The target is the FAD-binding FR-type domain of probable respiratory burst oxidase homolog protein I from Arabidopsis thaliana.

Target sequence: SRLYTVEICKVVIYPGNVVVLRMSKPTSFDYKSGQYVFVQCPSVSKFEWHPFSITSSPGDDYLSIHIRQRGDWTEGIKKAFSVVCHAPEAGKSGLLRADVPNQRSFPELLIDGPYGAPAQD

Starting nanobody (VHH), numbered sequentially along the chain: QVQLVESGGGLVQAGGSLRLSCAASGFTSSDYNFAWFRRAPGKEREFVAAINWSGGRTFYTDSVKGRFTISRDHAKNTVSLQMNSLRPEDTAVYYCATQRRRKSKTYWGQGTRVTVSA

Backbone model:
């Protein structure tokens, strides 16, 4: 497995503390359904890596992960990506979204993987 | 079980140098990341430097860039922090931390005290 710096394409922040990140798939990155990656976000922590299942399909031209807030690091992730999103629309619950960085860069992400899950032969 | 033992702390005058070392044991063949954190009196523990499992990526907090260098010896499972041009604000207890590749649990050492006198 290799270390990749990835380009964030889309961010969606759901009520209930789930951050969905869509990133460009590195050219050499090849995975199977059920595999996962370790993620580092240096603006949140220059040390910690945390695992997340890959939620895109292997044939997609992007990678996605879903990050549920569980502790300080994932809360830091939510905060870091919230600042690059548009404010939610008025209503019962709003999604924070950013499809392309406006005048601000998305936080940098590094991924390590892929790593096998039970679905990998 | 993972154990981390720091050494190399002490008293040094401003402008001087110290080299901290962290010996890791309890690993036989696993990859792992290392970091140094520090805690000054009355303050929260803060990140200083990190090095990934391969040694190919290093990170530093801004206040130590150019003065501190993190390095590792894969054969001995040790990591070092070379601290040059020390300043009184570098005074702290320095902690070694490690996280195994493929695991999220972080292990901490007991710390080594560094005092930089004016």

All structures and binding outcomes here are computed predictions, not measurements.

## Mutant 1: N52Q

Binder N52, in CDR2, only grazes target L3. Is N52Q predicted to be an improvement or a regression over the starting design, our baseline?

Result: An improvement, and it becomes the baseline. Q52 hydrogen-bonds to target Q40 and W49 and rests against W49, probably because the extra methylene brings its amide within reach. Elsewhere, binder N33 gains a hydrogen bond to the backbone of target F47, while binder R57 and F59 lose their packing against target L3 and Q40, respectively.

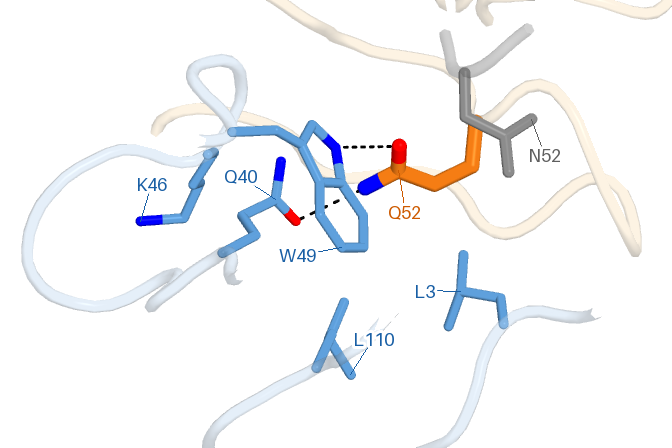
N52Q, with the old side chain gray, the new one orange, and target L3, Q40, K46, W49 and L110 blue. These views use one predicted model apiece and draw its polar contacts as dashes; the text follows the consensus of the predictions, so the two can differ.

## Mutant 2: Q99E+R102G

In CDR3, binder Q99 lies against target F47 and hydrogen-bonds to the backbone of target W49, while binder R102 leans on target F38 and Y115. Would Q99E+R102G strengthen the modelled grip?

Result: No, the predicted grip is far weaker, and the binder cannot be placed reliably. Glutamate may disrupt the backbone hydrogen bond, but this pair alone cannot tell us which mutation is responsible.

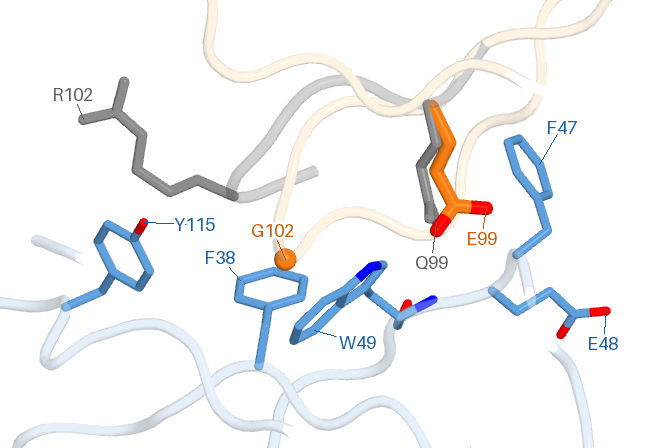
Q99E+R102G laid onto the baseline pose, with target F38, F47, W49 and Y115.

## Mutant 3: N33S+K103R

Binder N33, in CDR1, sits against target F47 and hydrogen-bonds to its backbone. Binder K103, in CDR3, just brushes target F38. True or false: N33S+K103R would favor predicted binding?

Result: False; it is expected to disfavor binding. S33 hardly reaches target F47, R103 still only brushes F38, and binder W53 loses its packing against target W49. The lost N33 contacts are the likelier cause, though neither mutation is tested alone.

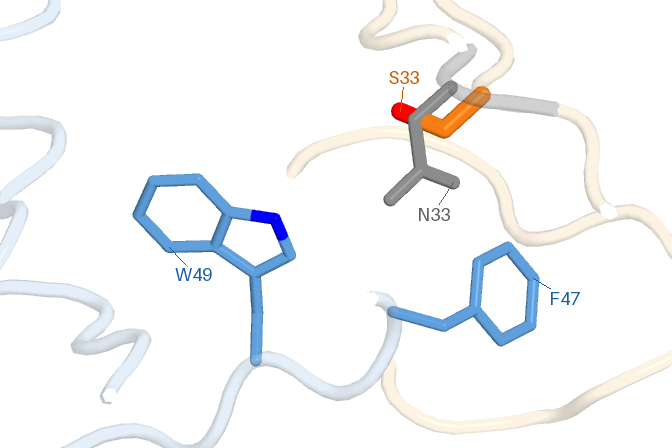
N33S beside target F47 and W49.

## Mutant 4: Q52E

Binder Q52 hydrogen-bonds to target Q40 and W49. How does Q52E change predicted binding?

Result: It sharply erodes modelled binding. E52 makes only glancing contact with target L3, Q40 and W49, and binder A97 no longer rests on target F47. Glutamate has glutamine's length but is charged and cannot donate a hydrogen bond, which suggests that this site needs a neutral amide as well as reach.

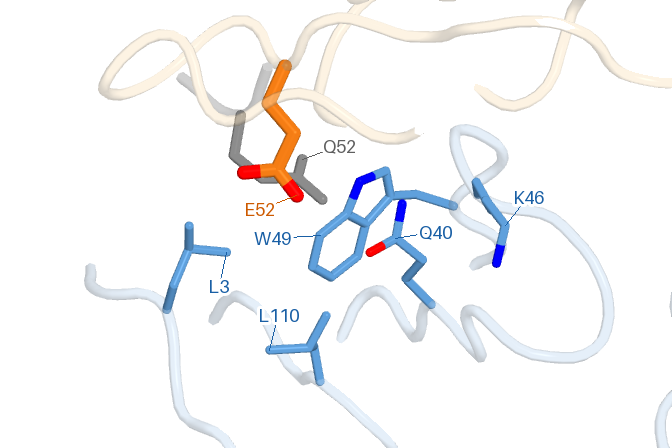
Q52E among target L3, Q40, K46, W49 and L110.

## Mutant 5: Q99T

Binder Q99 contacts both F47 and the W49 backbone in one target loop. Is Q99T a predicted improvement or a regression?

Result: A large regression. T99 keeps the packing against target F47 but loses the backbone hydrogen bond. Threonine is polar, yet probably too short to span that gap.

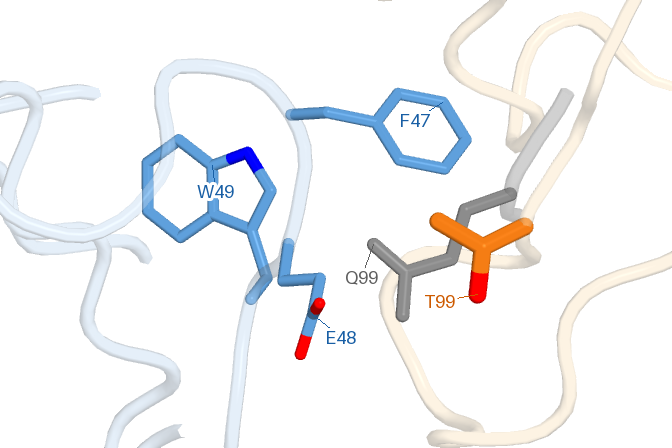
Q99T with target F47, E48 and W49.

## Mutant 6: A50P

In the baseline, binder A50 of CDR2 lightly touches target K46. Would A50P tighten the predicted hold on the target?

Result: No, the modelled hold weakens greatly, and no dependable pose emerges. Proline restricts the backbone and lacks an amide hydrogen, so it may distort the binder's own strand.

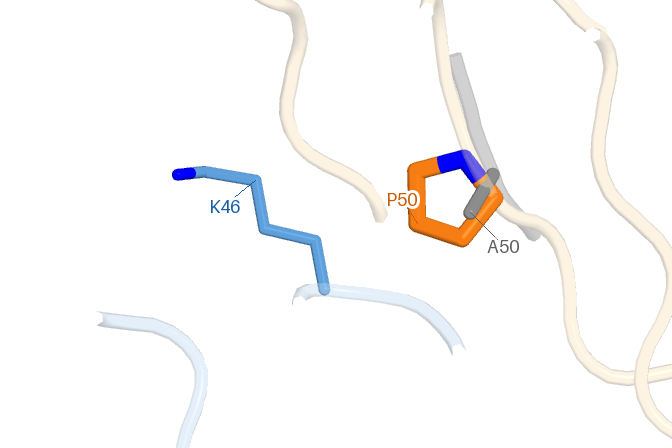
A50P laid onto the baseline pose, near target K46.

## Mutant 7: S54T

Binder S54, in CDR2, has no consistent contact with the target. True or false: S54T would favor binding in the prediction?

Result: False; computed binding is essentially unaffected, and the baseline keeps S54. T54 does settle against target L3, presumably through its added methyl group, but that contact brings no evident benefit.

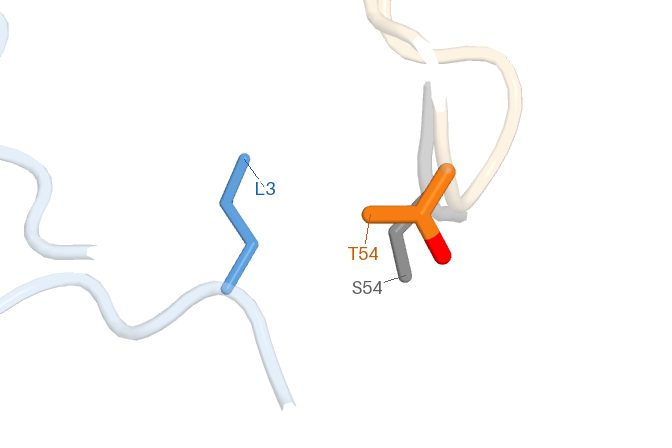
S54T next to target L3.

## Mutant 8: K103S

Binder K103 only skims target F38. What does K103S do to predicted binding?

Result: It leaves modelled binding about as it is, so the baseline is unchanged. S103 skims target F38 and W49. Lysine's length and charge appear to contribute little here.

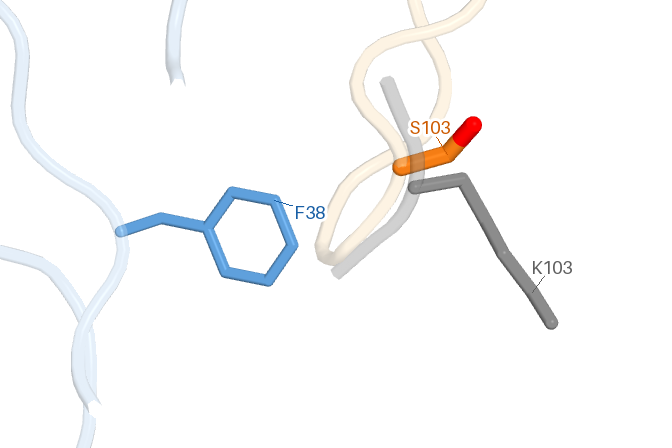
K103S beside target F38.

## Mutant 9: Q99I

Recall that binder Q99 pairs packing against target F47 with a hydrogen bond to the W49 backbone. Should we expect an improvement or a regression from Q99I?

Result: A large predicted regression, with no trustworthy pose to inspect. Isoleucine's branched, nonpolar side chain cannot form a hydrogen bond, which plausibly explains the loss.

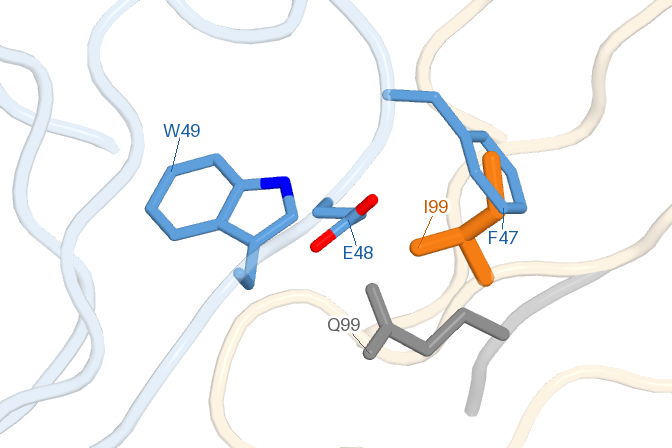
Q99I laid onto the baseline pose, with target F47, E48 and W49.

## Mutant 10: R102G+K103S

Binder R102 lies against target F38 and Y115, while binder K103 scarcely meets F38. Would R102G+K103S strengthen the computed grip?

Result: Yes, predicted binding strengthens, and both mutations join N52Q in the baseline. G102 only grazes target F38 and Y115, and S103 grazes F38, so the contacts do not explain the gain. Since K103S alone is neutral, R102G seems responsible, by itself or together with serine; perhaps glycine lets CDR3 bend more comfortably. This also points to Q99E as the likely trouble in mutant 2.

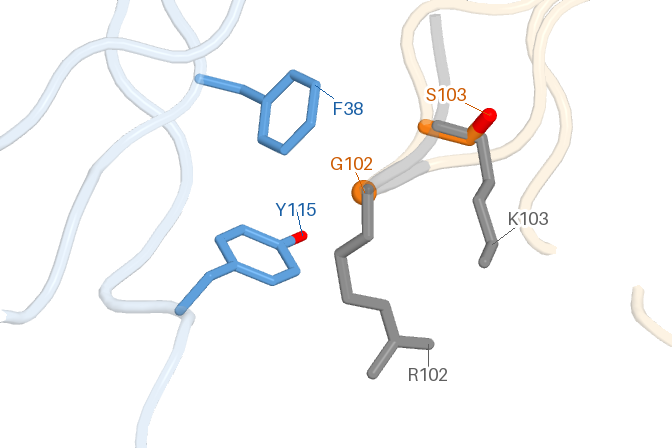
R102G+K103S with target F38 and Y115.

## Mutant 11: G102W

Binder G102 makes only faint contact with the aromatic target residues F38 and Y115. True or false: G102W would favor modelled binding?

Result: False; it is predicted to disfavor binding strongly. W102 packs against both target residues, so contacts alone do not account for the loss. Its bulk may strain a loop shape that glycine allows.

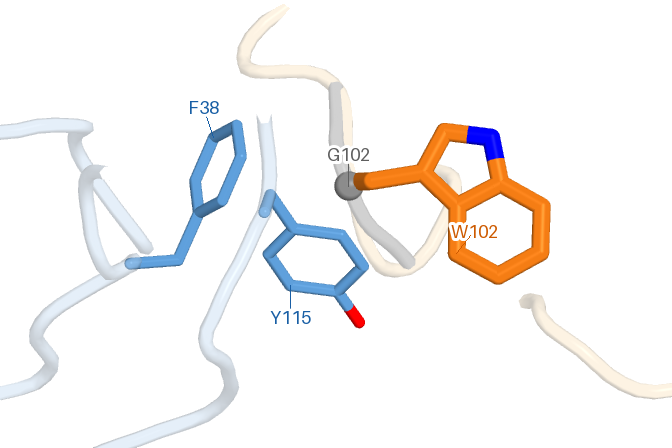
G102W beside target F38 and Y115.

## Mutant 12: A35W+S103T

Binder A35, in CDR1, sits against target F47, and binder S103 brushes target F38. Briefly, how does A35W+S103T change expected binding?

Result: It severely erodes predicted binding, leaving the pose uncertain. Tryptophan could crowd the space that target F47 occupies, although we cannot separate its effect from that of S103T.

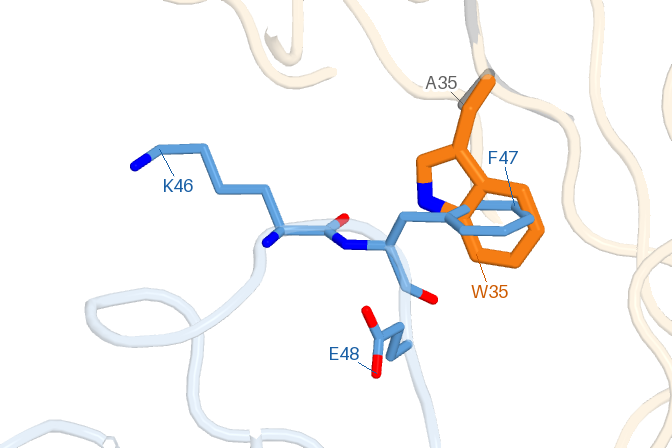
A35W laid onto the baseline pose, with target K46, F47 and E48.

## Mutant 13: A35H

Binder A35 meets target F47 with just a methyl group for a side chain. Is A35H an improvement or a regression in predicted binding?

Result: A large regression, and the binder finds no convincing placement. Histidine is both larger and more polar than alanine, probably a poor match for a tight space beside a phenyl ring.

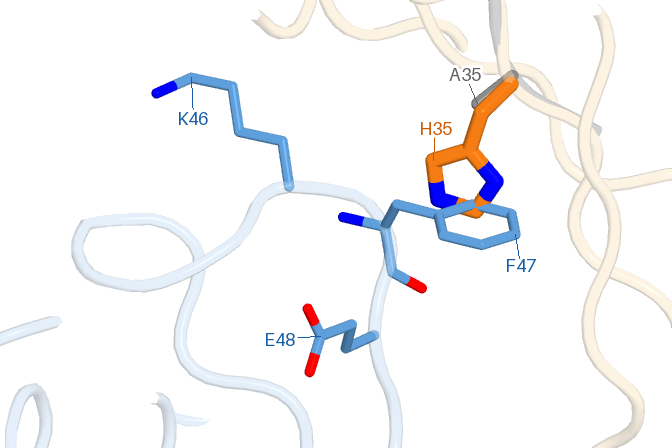
A35H laid onto the baseline pose, near target K46, F47 and E48.

## Mutant 14: G102F

Binder G102 is at the edge of contact with target F38 and Y115. Would G102F give a firmer predicted grip?

Result: No, the modelled grip weakens, though less than with tryptophan. F102 rests on target Y115, and binder S54 gains contact with target L3, neither of which explains the decline. Arginine, tryptophan and phenylalanine all trail glycine, suggesting that small size or backbone freedom matters more here than packing.

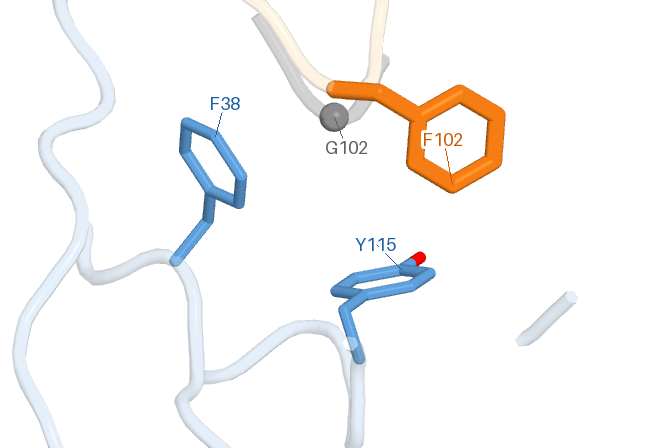
G102F with target F38 and Y115.

## Mutant 15: A97S+R101M

In CDR3, binder A97 lies against target F47. Binder R101 packs and forms a salt bridge with target D112, and hydrogen-bonds to target S1 and Y115. True or false: A97S+R101M would favor computed binding?

Result: False; predicted binding is far worse, with no reliable pose. Methionine cannot make the salt bridge, and serine puts a hydroxyl beside a nonpolar ring. Either change, or both, could be responsible.

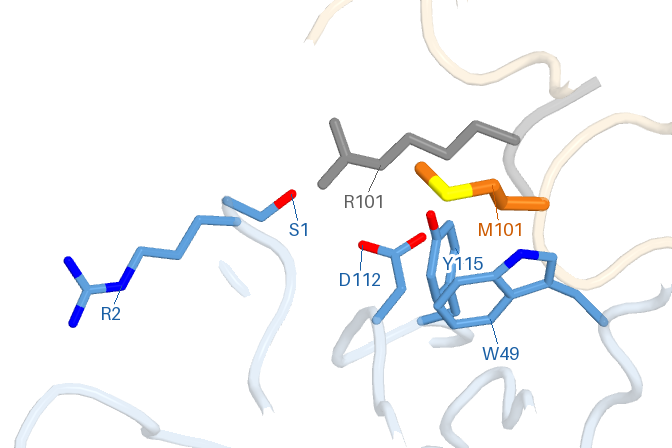
R101M laid onto the baseline pose, with target S1, R2, W49, D112 and Y115.

## Mutant 16: Q99D

Binder Q99 runs alongside target F47 and hydrogen-bonds to the backbone of target W49. How does Q99D alter modelled binding?

Result: It greatly erodes predicted binding, and the pose is unresolved. Aspartate is shorter and negatively charged, so it probably cannot reproduce glutamine's hydrogen bond.

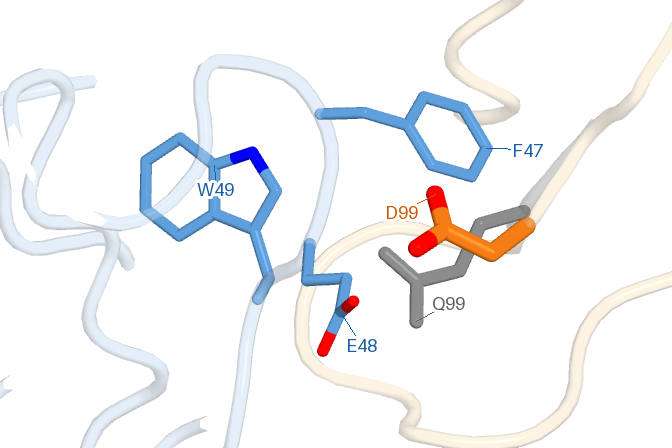
Q99D laid onto the baseline pose, beside target F47, E48 and W49.

## Mutant 17: A35E

Binder A35 makes a nonpolar contact with target F47. Is A35E expected to improve on the baseline or fall behind it?

Result: It falls far behind in the prediction, without a credible pose. Burying a charge there would likely be costly, but the feature glutamate shares with histidine and tryptophan is size, so crowding is the simplest inference.

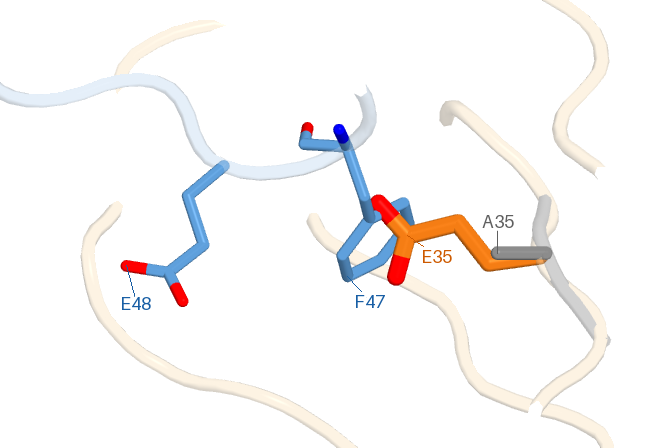
A35E laid onto the baseline pose, with target F47 and E48.

## Mutant 18: T106L

Binder T106, in CDR3, rests against target F47. Would T106L strengthen the predicted grip?

Result: Yes, modelled binding strengthens, and T106L enters the baseline. L106 packs against target E48 as well as F47, and binder Q99 gains packing against target W49. The longer, nonpolar leucine probably covers this target loop more fully.

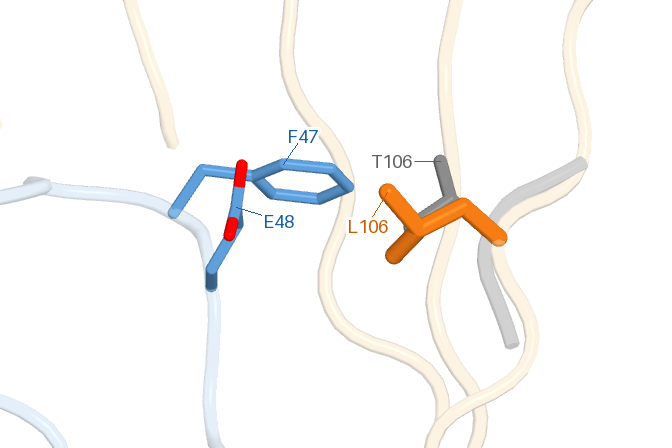
T106L beside target F47 and E48.

## What the predictions favor

The best design overall is N52Q+R102G+K103S+T106L, predicted to bind far better than the start and with a confidently modelled interface.

Final sequence: QVQLVESGGGLVQAGGSLRLSCAASGFTSSDYNFAWFRRAPGKEREFVAAIQWSGGRTFYTDSVKGRFTISRDHAKNTVSLQMNSLRPEDTAVYYCATQRRGSSKLYWGQGTRVTVSA

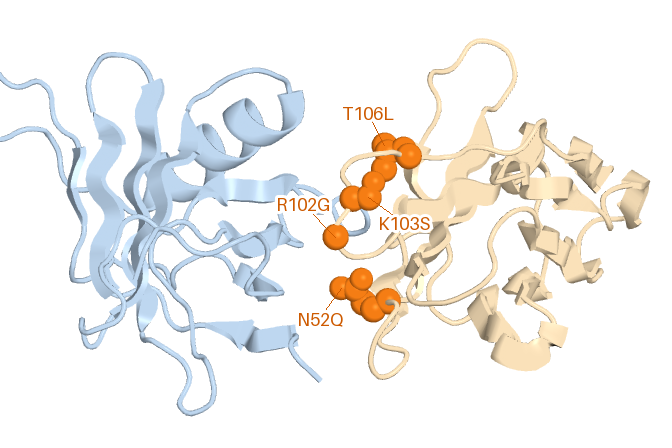
The final complex, with the target pale blue, the binder pale orange, and side chains that differ from the start as orange spheres.

The predictions favor a snug, largely nonpolar pocket around target F47, formed by binder N33, A35, F37, A97, Q99 and L106. Position 35 does best with little alanine, while position 106 benefits from leucine.

They also favor neutral amides of suitable length: binder Q99 for the backbone of target W49, binder Q52 for target Q40 and, less certainly, binder N33 for the backbone of target F47. Binder R101 supplies a positive partner for target D112, though its contribution is not isolated. Other contacts are modelled but untested: binder R57 forms a salt bridge with target E108, binder W53 covers target L3, W49 and D112, and binder F47 and F59 lie against target K46.

The predictions disfavor larger residues at binder position 35, proline at 50, glutamate at 52, and acidic or beta-branched replacements at 99. At 102 they prefer glycine to an aromatic ring, even when the ring touches more of the target. Positions 54 and 103 tolerate the small polar replacements tried alone there.